Mutations in a nanobody designed against YceD

The target was the large ribosomal RNA subunit accumulation protein YceD from Vibrionaceae: MQKVKIPRTVDPIKAAQKRLDYDGIIQVDLFKRLEETVGGVKCDADVSLSFGFDEQRLVVISGKASIEVDLQCQRCNEVFPHRCDVDFTYTPNLGKKSEDAPESYDLVDRNEYGEVDLIQLVEDEFIIGLPQVAMHDQSDCRVDSDNMVFGDIPDEVPEDKPNPFDVLKSLKR

The starting binder was a 113-residue nanobody (VHH): DVQLVESGGGLVQPGGSLRLSCAASESTFSRYAMAWYRQGPGEQRELVAVISSKGRTGYADSVKGRFTISRDNAKNMVYLLMSNLRPEDTAVYYCNRISGGPWGQGTQVTVSS

This is the structural model for those sequences.
Amino acid sequence: MQKVKIPRTVDPIKAAQKRLDYDGIIQVDLFKRLEETVGGVKCDADVSLSFGFDEQRLVVISGKASIEVDLQCQRCNEVFPHRCDVDFTYTPNLGKKSEDAPESYDLVDRNEYGEVDLIQLVEDEFIIGLPQVAMHDQSDCRVDSDNMVFGDIPDEVPEDKPNPFDVLKSLKR
Amino acid sequence: DVQLVESGGGLVQPGGSLRLSCAASESTFSRYAMAWYRQGPGEQRELVAVISSKGRTGYADSVKGRFTISRDNAKNMVYLLMSNLRPEDTAVYYCNRISGGPWGQGTQVTVSS
């Protein structure tokens, strides 16, 4: 079964009224900002989106998405693939009522046509989901030998040099 | 309509540090993911750093390890601490919601000896 392409925009109120669900893709070439932020975007994104209302009658856009990107390893500087998985919950900004939305919801603006840009929303989430420290698996890293955690058990000098309690007591109060 | 005012730029030597500030006019600021962008001479505006409403952060590869984004939702402020600055960091810096929107004047950062 061929996956559905996620539409760029949607009227979030109508989508919630219809309880729409998307399970599809966003083509890799639509992620311009993500591409500029990482070393490369490797695949189309897999995206699931659900529209509905919560108990307060707020419109809720719930989603999960995954993509593979290239990152630069901060340990060895080589480029490696990284899977970015994101999970998010949004409510469109509809004015004053949106101020009372649960803290777990993020706000998203509607464009001049009252629609939410779903591609931009998913791209934003991938960018937020990028790791602050990018390192690939130790087994694949060319600088593992420089990792001299071999001192992980120093031949212990006896940690029982003079008893620190006795020294501290004699020094003062 | 949100108004955003950037400040804190200036002239700094390579290896130096600056802290940029972004003040937002709207109380719903705390519910948006915010970002810093920059535009160098003759270049397109590019994303530098992002921060979610919950404080999760992300960075462009070119600034990882040198820049730190933070926010103070009580004051409607976003900050960018820039360390170990390089000449290629020279740009006008803008803050905005992560998806963009109306742009402020920005704040100029110039890294030069």

The site had two main parts. CDR1 and part of CDR2 met the target's D106–D109 strand and the residues preceding it, while CDR2, CDR3 and the framework covered the target's helical Q120–I128 region and the loop that follows. All structures and outcomes here were predicted by computation, and none was verified experimentally. Numbering is sequential along each chain, with no antibody scheme applied. Each variant was built from and compared with the best design so far, called the reference.

The variant R31->I/T57->R ranked far worse than the starting design. Binder R31 had hydrogen-bonded to the backbone of target A101, P102 and Y105, and binder T57 to target Q132. An isoleucine side chain cannot form such bonds, but the variant could not be placed reliably on the target, and neither mutation could be blamed alone.

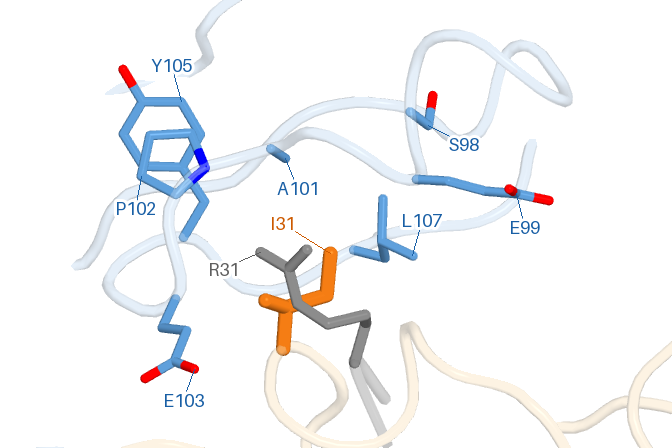
R31->I near target S98, E99, A101–E103, Y105 and L107, with the old side chain gray, the new one orange and target residues blue. Throughout, dashed lines are the polar contacts of just the one model drawn; the discussion ignores those that don't recur across predictions.

Y32->S lowered predicted affinity. The CDR1 tyrosine had hydrogen-bonded to target N93 and D109 and lain along L107–D109, whereas serine only grazed L107. The binder shifted, and its K54 lost a salt bridge to target D106. The long aromatic side chain probably helped hold this arrangement against the strand.

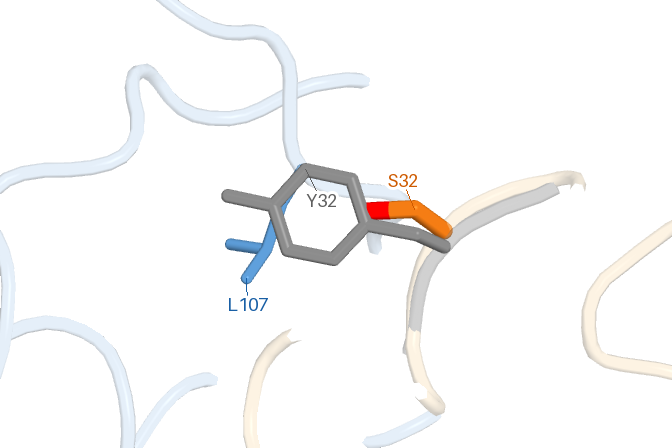
Y32->S beside target L107, with the old binder overlaid on the new pose.

In CDR3, S99->N was expected to hurt. Serine had hydrogen-bonded to target Q120; asparagine still lay against that residue and bonded to it through its own backbone. Neighboring binder I98 lost contact with target I127, suggesting that the larger side chain disturbed the loop's fit on the helix.

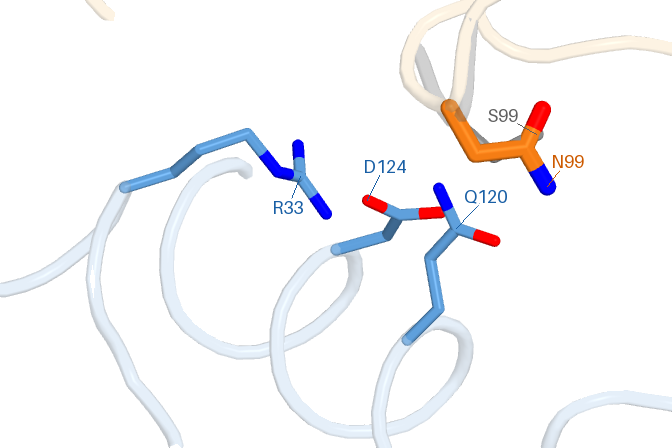
S99->N with target R33, Q120 and D124.

G58->N ranked better and became the reference. Glycine at this CDR2 position had made no lasting contact. Asparagine hydrogen-bonded to the backbone of target I127, I128 and L130 and rested against L130. Binder R56 also gained bonds to that backbone, although binder V50 left target I128. The end of a helix often exposes unpaired backbone groups, and an amide able to donate and accept hydrogen bonds plausibly suited them.

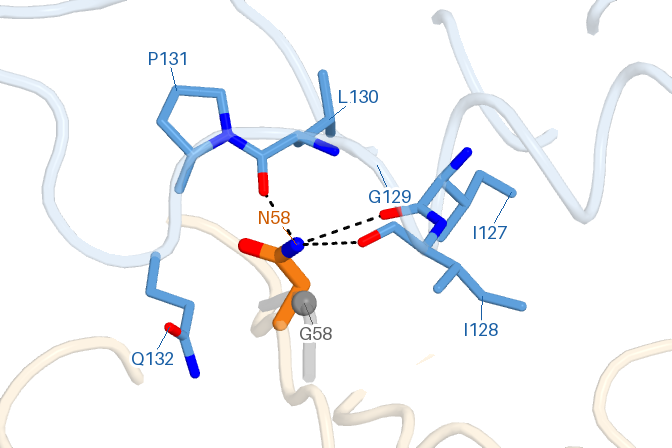
G58->N alongside target I127–Q132.

T28->V/I98->L was predicted to be advantageous, and both mutations were carried forward. In CDR1, valine kept threonine's contact with target E99 but lost L107. In CDR3, leucine preserved isoleucine's backbone hydrogen bond to target R33 and its packing against D124, I127 and I128. Binder K54 gained contact with target S104, while binder L47 and V50 lost target I127. These contacts did not readily explain the gain, and neither mutation could be credited alone.

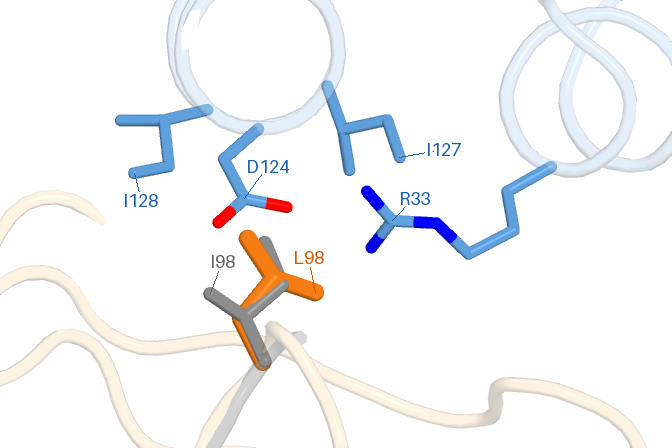
I98->L among target R33, D124, I127 and I128.

V28->L ranked about level with the reference and was not retained. Leucine kept the contact with target E99 and also reached L107, so extra nonpolar contact from this CDR1 position appeared to count for little.

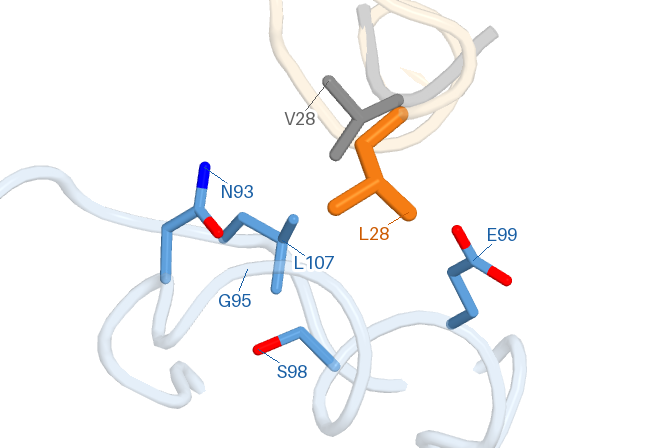
V28->L near target N93, G95, S98, E99 and L107, with the old binder overlaid on the new pose.

The reversion N58->G was expected to reduce affinity. It removed the hydrogen bonds to the backbone of target I128 and L130, and binder T57 lost its bond to target Q132. The binder moved, and its L47 and V50 regained hydrophobic contacts on the helix, apparently without making up the loss. This supported the value of N58 in a second background.

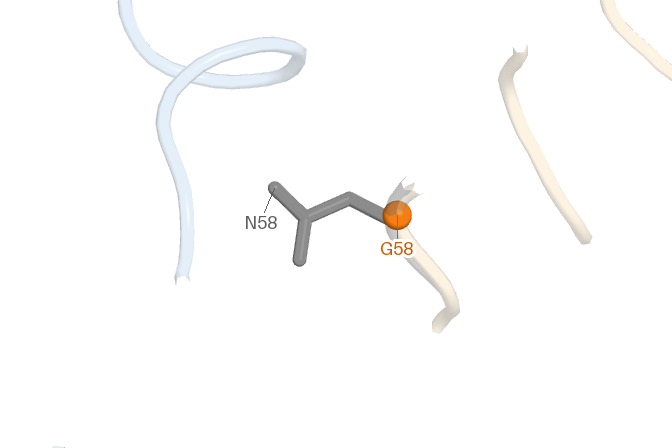
N58->G, with the old binder overlaid on the new pose and no target residue near enough to draw.

K54->H was predicted to be tolerated, with no gain, and the reference was unchanged. The CDR2 lysine had formed a salt bridge with target D106 and touched S104; histidine only brushed E103 and D106. The pose shifted, bringing binder R56 against target Q132. The salt bridge therefore seemed dispensable.

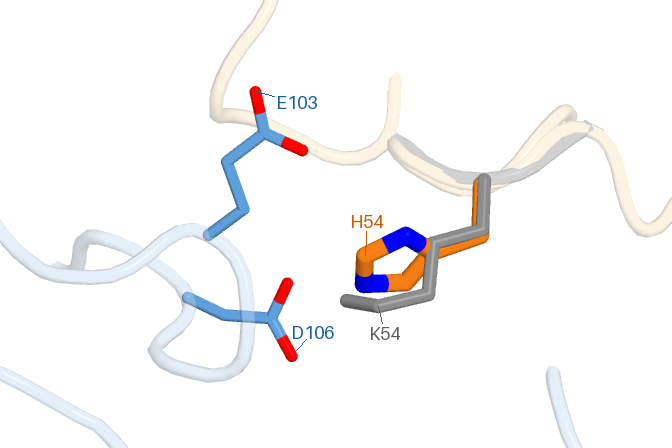
K54->H beside target E103 and D106, with the old binder overlaid on the new pose.

Predicted affinity was lower for Y32->S/K54->L. Serine again gave up tyrosine's hydrogen bonds to target N93 and D109, while leucine traded the salt bridge for packing along target E103–D106 and a backbone bond to D106. In the altered pose, binder S30 and S52 gained hydrogen bonds and binder R31 lost some. The earlier result for Y32->S made it a likely contributor, leaving leucine's effect uncertain.

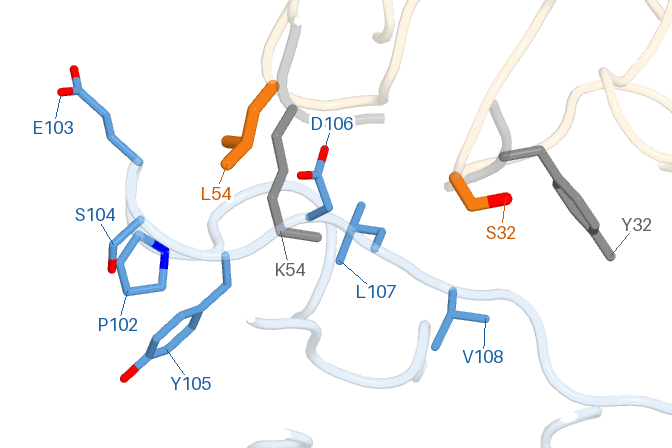
Y32->S/K54->L along target P102–V108, with the old binder overlaid on the new pose.

R56->Q left the ranking essentially unchanged and was not adopted. The CDR2 arginine had hydrogen-bonded to the backbone of target I128, G129 and L130 and leaned on I128 and G129. Glutamine kept only the bond to I128, implying that the rest added little.

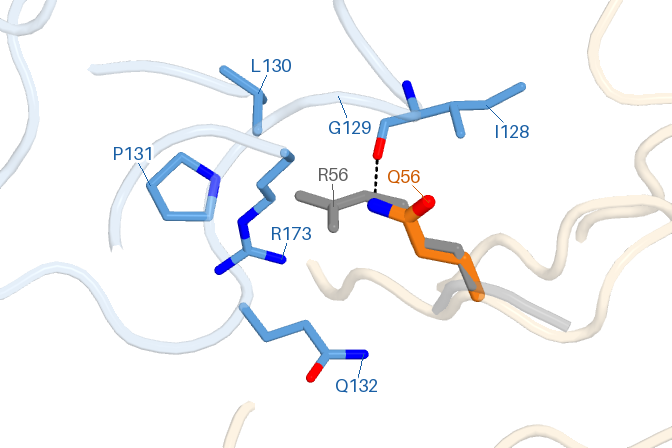
R56->Q with target I128–Q132 and R173.

R56->L was also predicted to be neutral, and arginine stayed. Leucine made no persistent target contact, and as the binder shifted, its R31 lost a backbone bond to target L107. Position 56 thus appeared less important than N58, although both had bonded to the same stretch of target backbone.

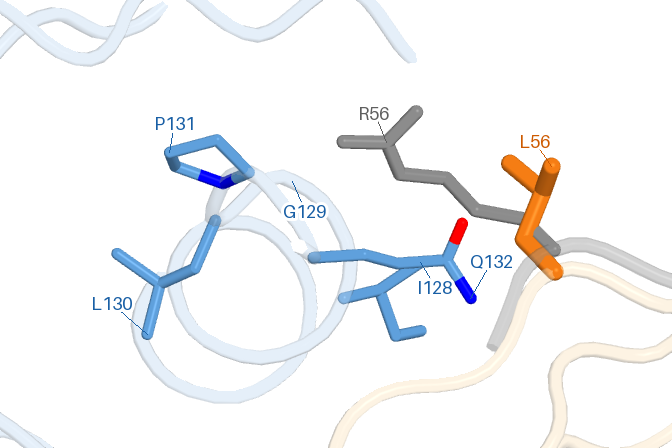
R56->L near target I128–Q132.

R31->F was expected to enhance affinity and gave the new reference. Arginine's bonds to the backbone of target A101, P102 and Y105 gave way to phenylalanine packing against target N93, S98, E99 and L107–D109. The binder settled differently: its S52 bonded to target D106, its S53 bonded to the backbone of target L107, and its V50 regained target I128. Meanwhile, binder Y32 lost target N93 and L107, and binder V28 lost target E99. The broad ring probably suited the strand's nonpolar surface, and the new CDR2 contacts may have added to the benefit.

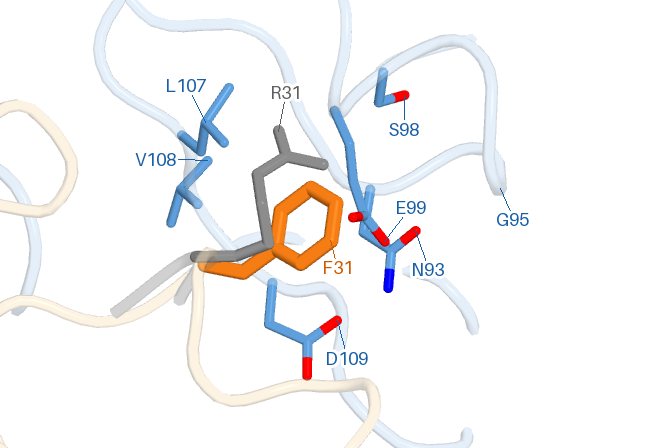
R31->F among target N93, G95, S98, E99 and L107–D109, with the old binder overlaid on the new pose.

L98->V ranked worse. Valine retained the backbone bond to target R33 and the contacts with D124 and I127, but did not reach I128, which also lost contact with binder R56. Both isoleucine and leucine had reached it, so valine was probably too short to cover this hydrophobic patch.

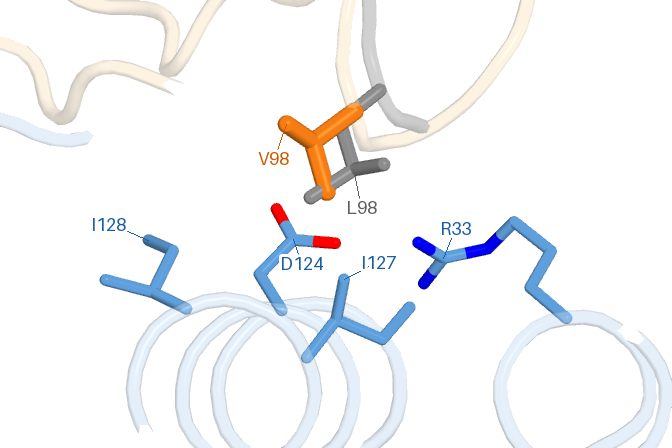
L98->V with target R33, D124, I127 and I128.

Predicted affinity was about the same for Y32->N/T57->S, which was not kept. Asparagine only skimmed target D109, to which tyrosine had hydrogen-bonded, and serine in CDR2 lost threonine's backbone bond to target Q132. Binder K54 gained a bond to the backbone of target P102. Tyrosine may have mattered less once binder F31 covered the strand, although the different substitution and the paired mutation left this unproven.

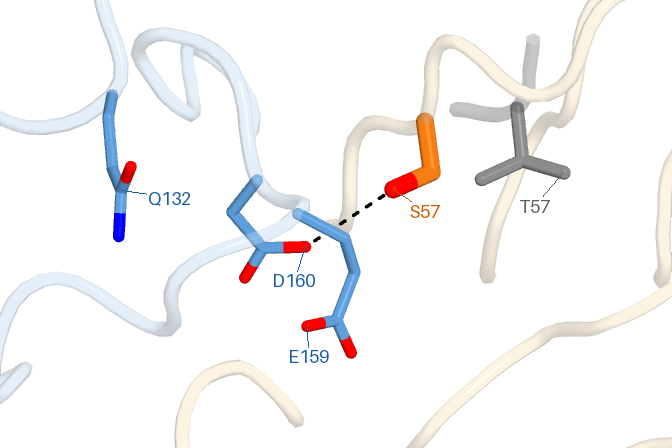
T57->S near target Q132, E159 and D160.

K54->L/S99->Y was predicted to be severely damaging. Binder K54 had lain against target D106 and L107, and binder S99 against target Q120. No dependable pose emerged to show the new contacts. Crowding at position 99 would fit the earlier asparagine result, but leucine could also have contributed.

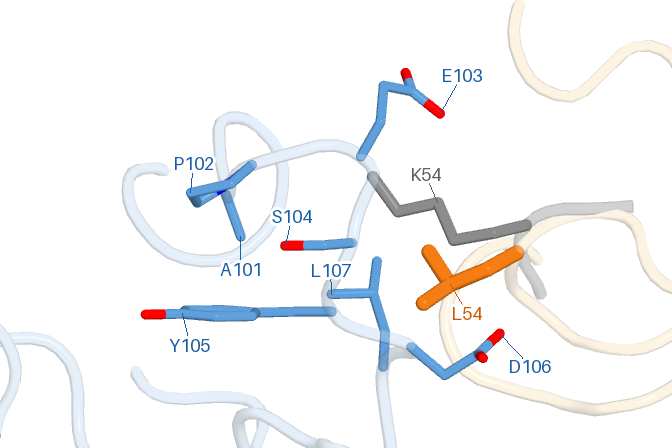
K54->L beside target A101–L107, with the variant overlaid on the earlier design's pose.

K54->W/R56->N ranked far below the reference. Binder K54 had made a backbone bond to target D106, and binder R56 by now formed salt bridges with target D106 and E125. The variant's placement was too uncertain to assign contacts. Each position had tolerated other substitutions in an earlier background, so tryptophan's bulk or the loss of both positive charges beside acidic residues were only possible explanations.

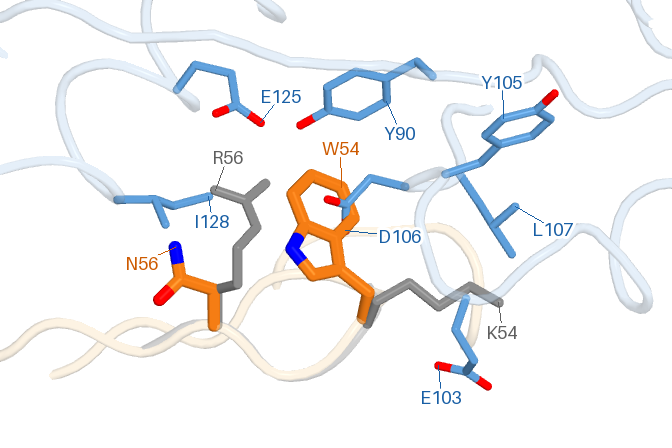
K54->W/R56->N near target Y90, E103, Y105–L107, E125 and I128, with the variant overlaid on the earlier design's pose.

The best design overall carried T28->V/R31->F/G58->N/I98->L. It ranked far better than the start, and its interface was predicted with confidence.

Its sequence was: DVQLVESGGGLVQPGGSLRLSCAASESVFSFYAMAWYRQGPGEQRELVAVISSKGRTNYADSVKGRFTISRDNAKNMVYLLMSNLRPEDTAVYYCNRLSGGPWGQGTQVTVSS

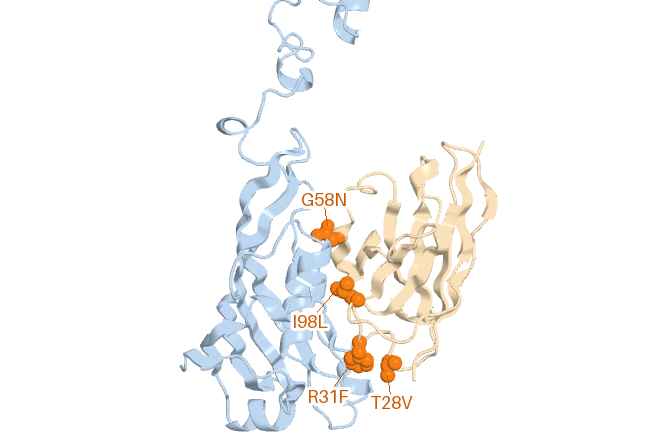
The final complex, with the target pale blue, the binder pale orange and side chains differing from the start as orange spheres.

The predictions favored a binder that engaged both parts of the site. They preferred an aromatic ring at binder position 31 against target L107–D109, supported by hydrogen bonds from binder Y32, S52 and S53 to that strand. On the helical side, they favored asparagine at binder position 58 to bond with the backbone of target I128 and L130, an aliphatic side chain such as leucine at position 98 long enough to reach target I128, and a small serine at position 99 beside target Q120. Binder positions 28, 54 and 56 were more permissive when changed singly. The predictions argued against glycine at 58, valine at 98, larger residues at 99 and, at least alongside R31, serine at 32. They most strongly disfavored R31->I/T57->R, K54->L/S99->Y and K54->W/R56->N, whose individual contributions remained unresolved.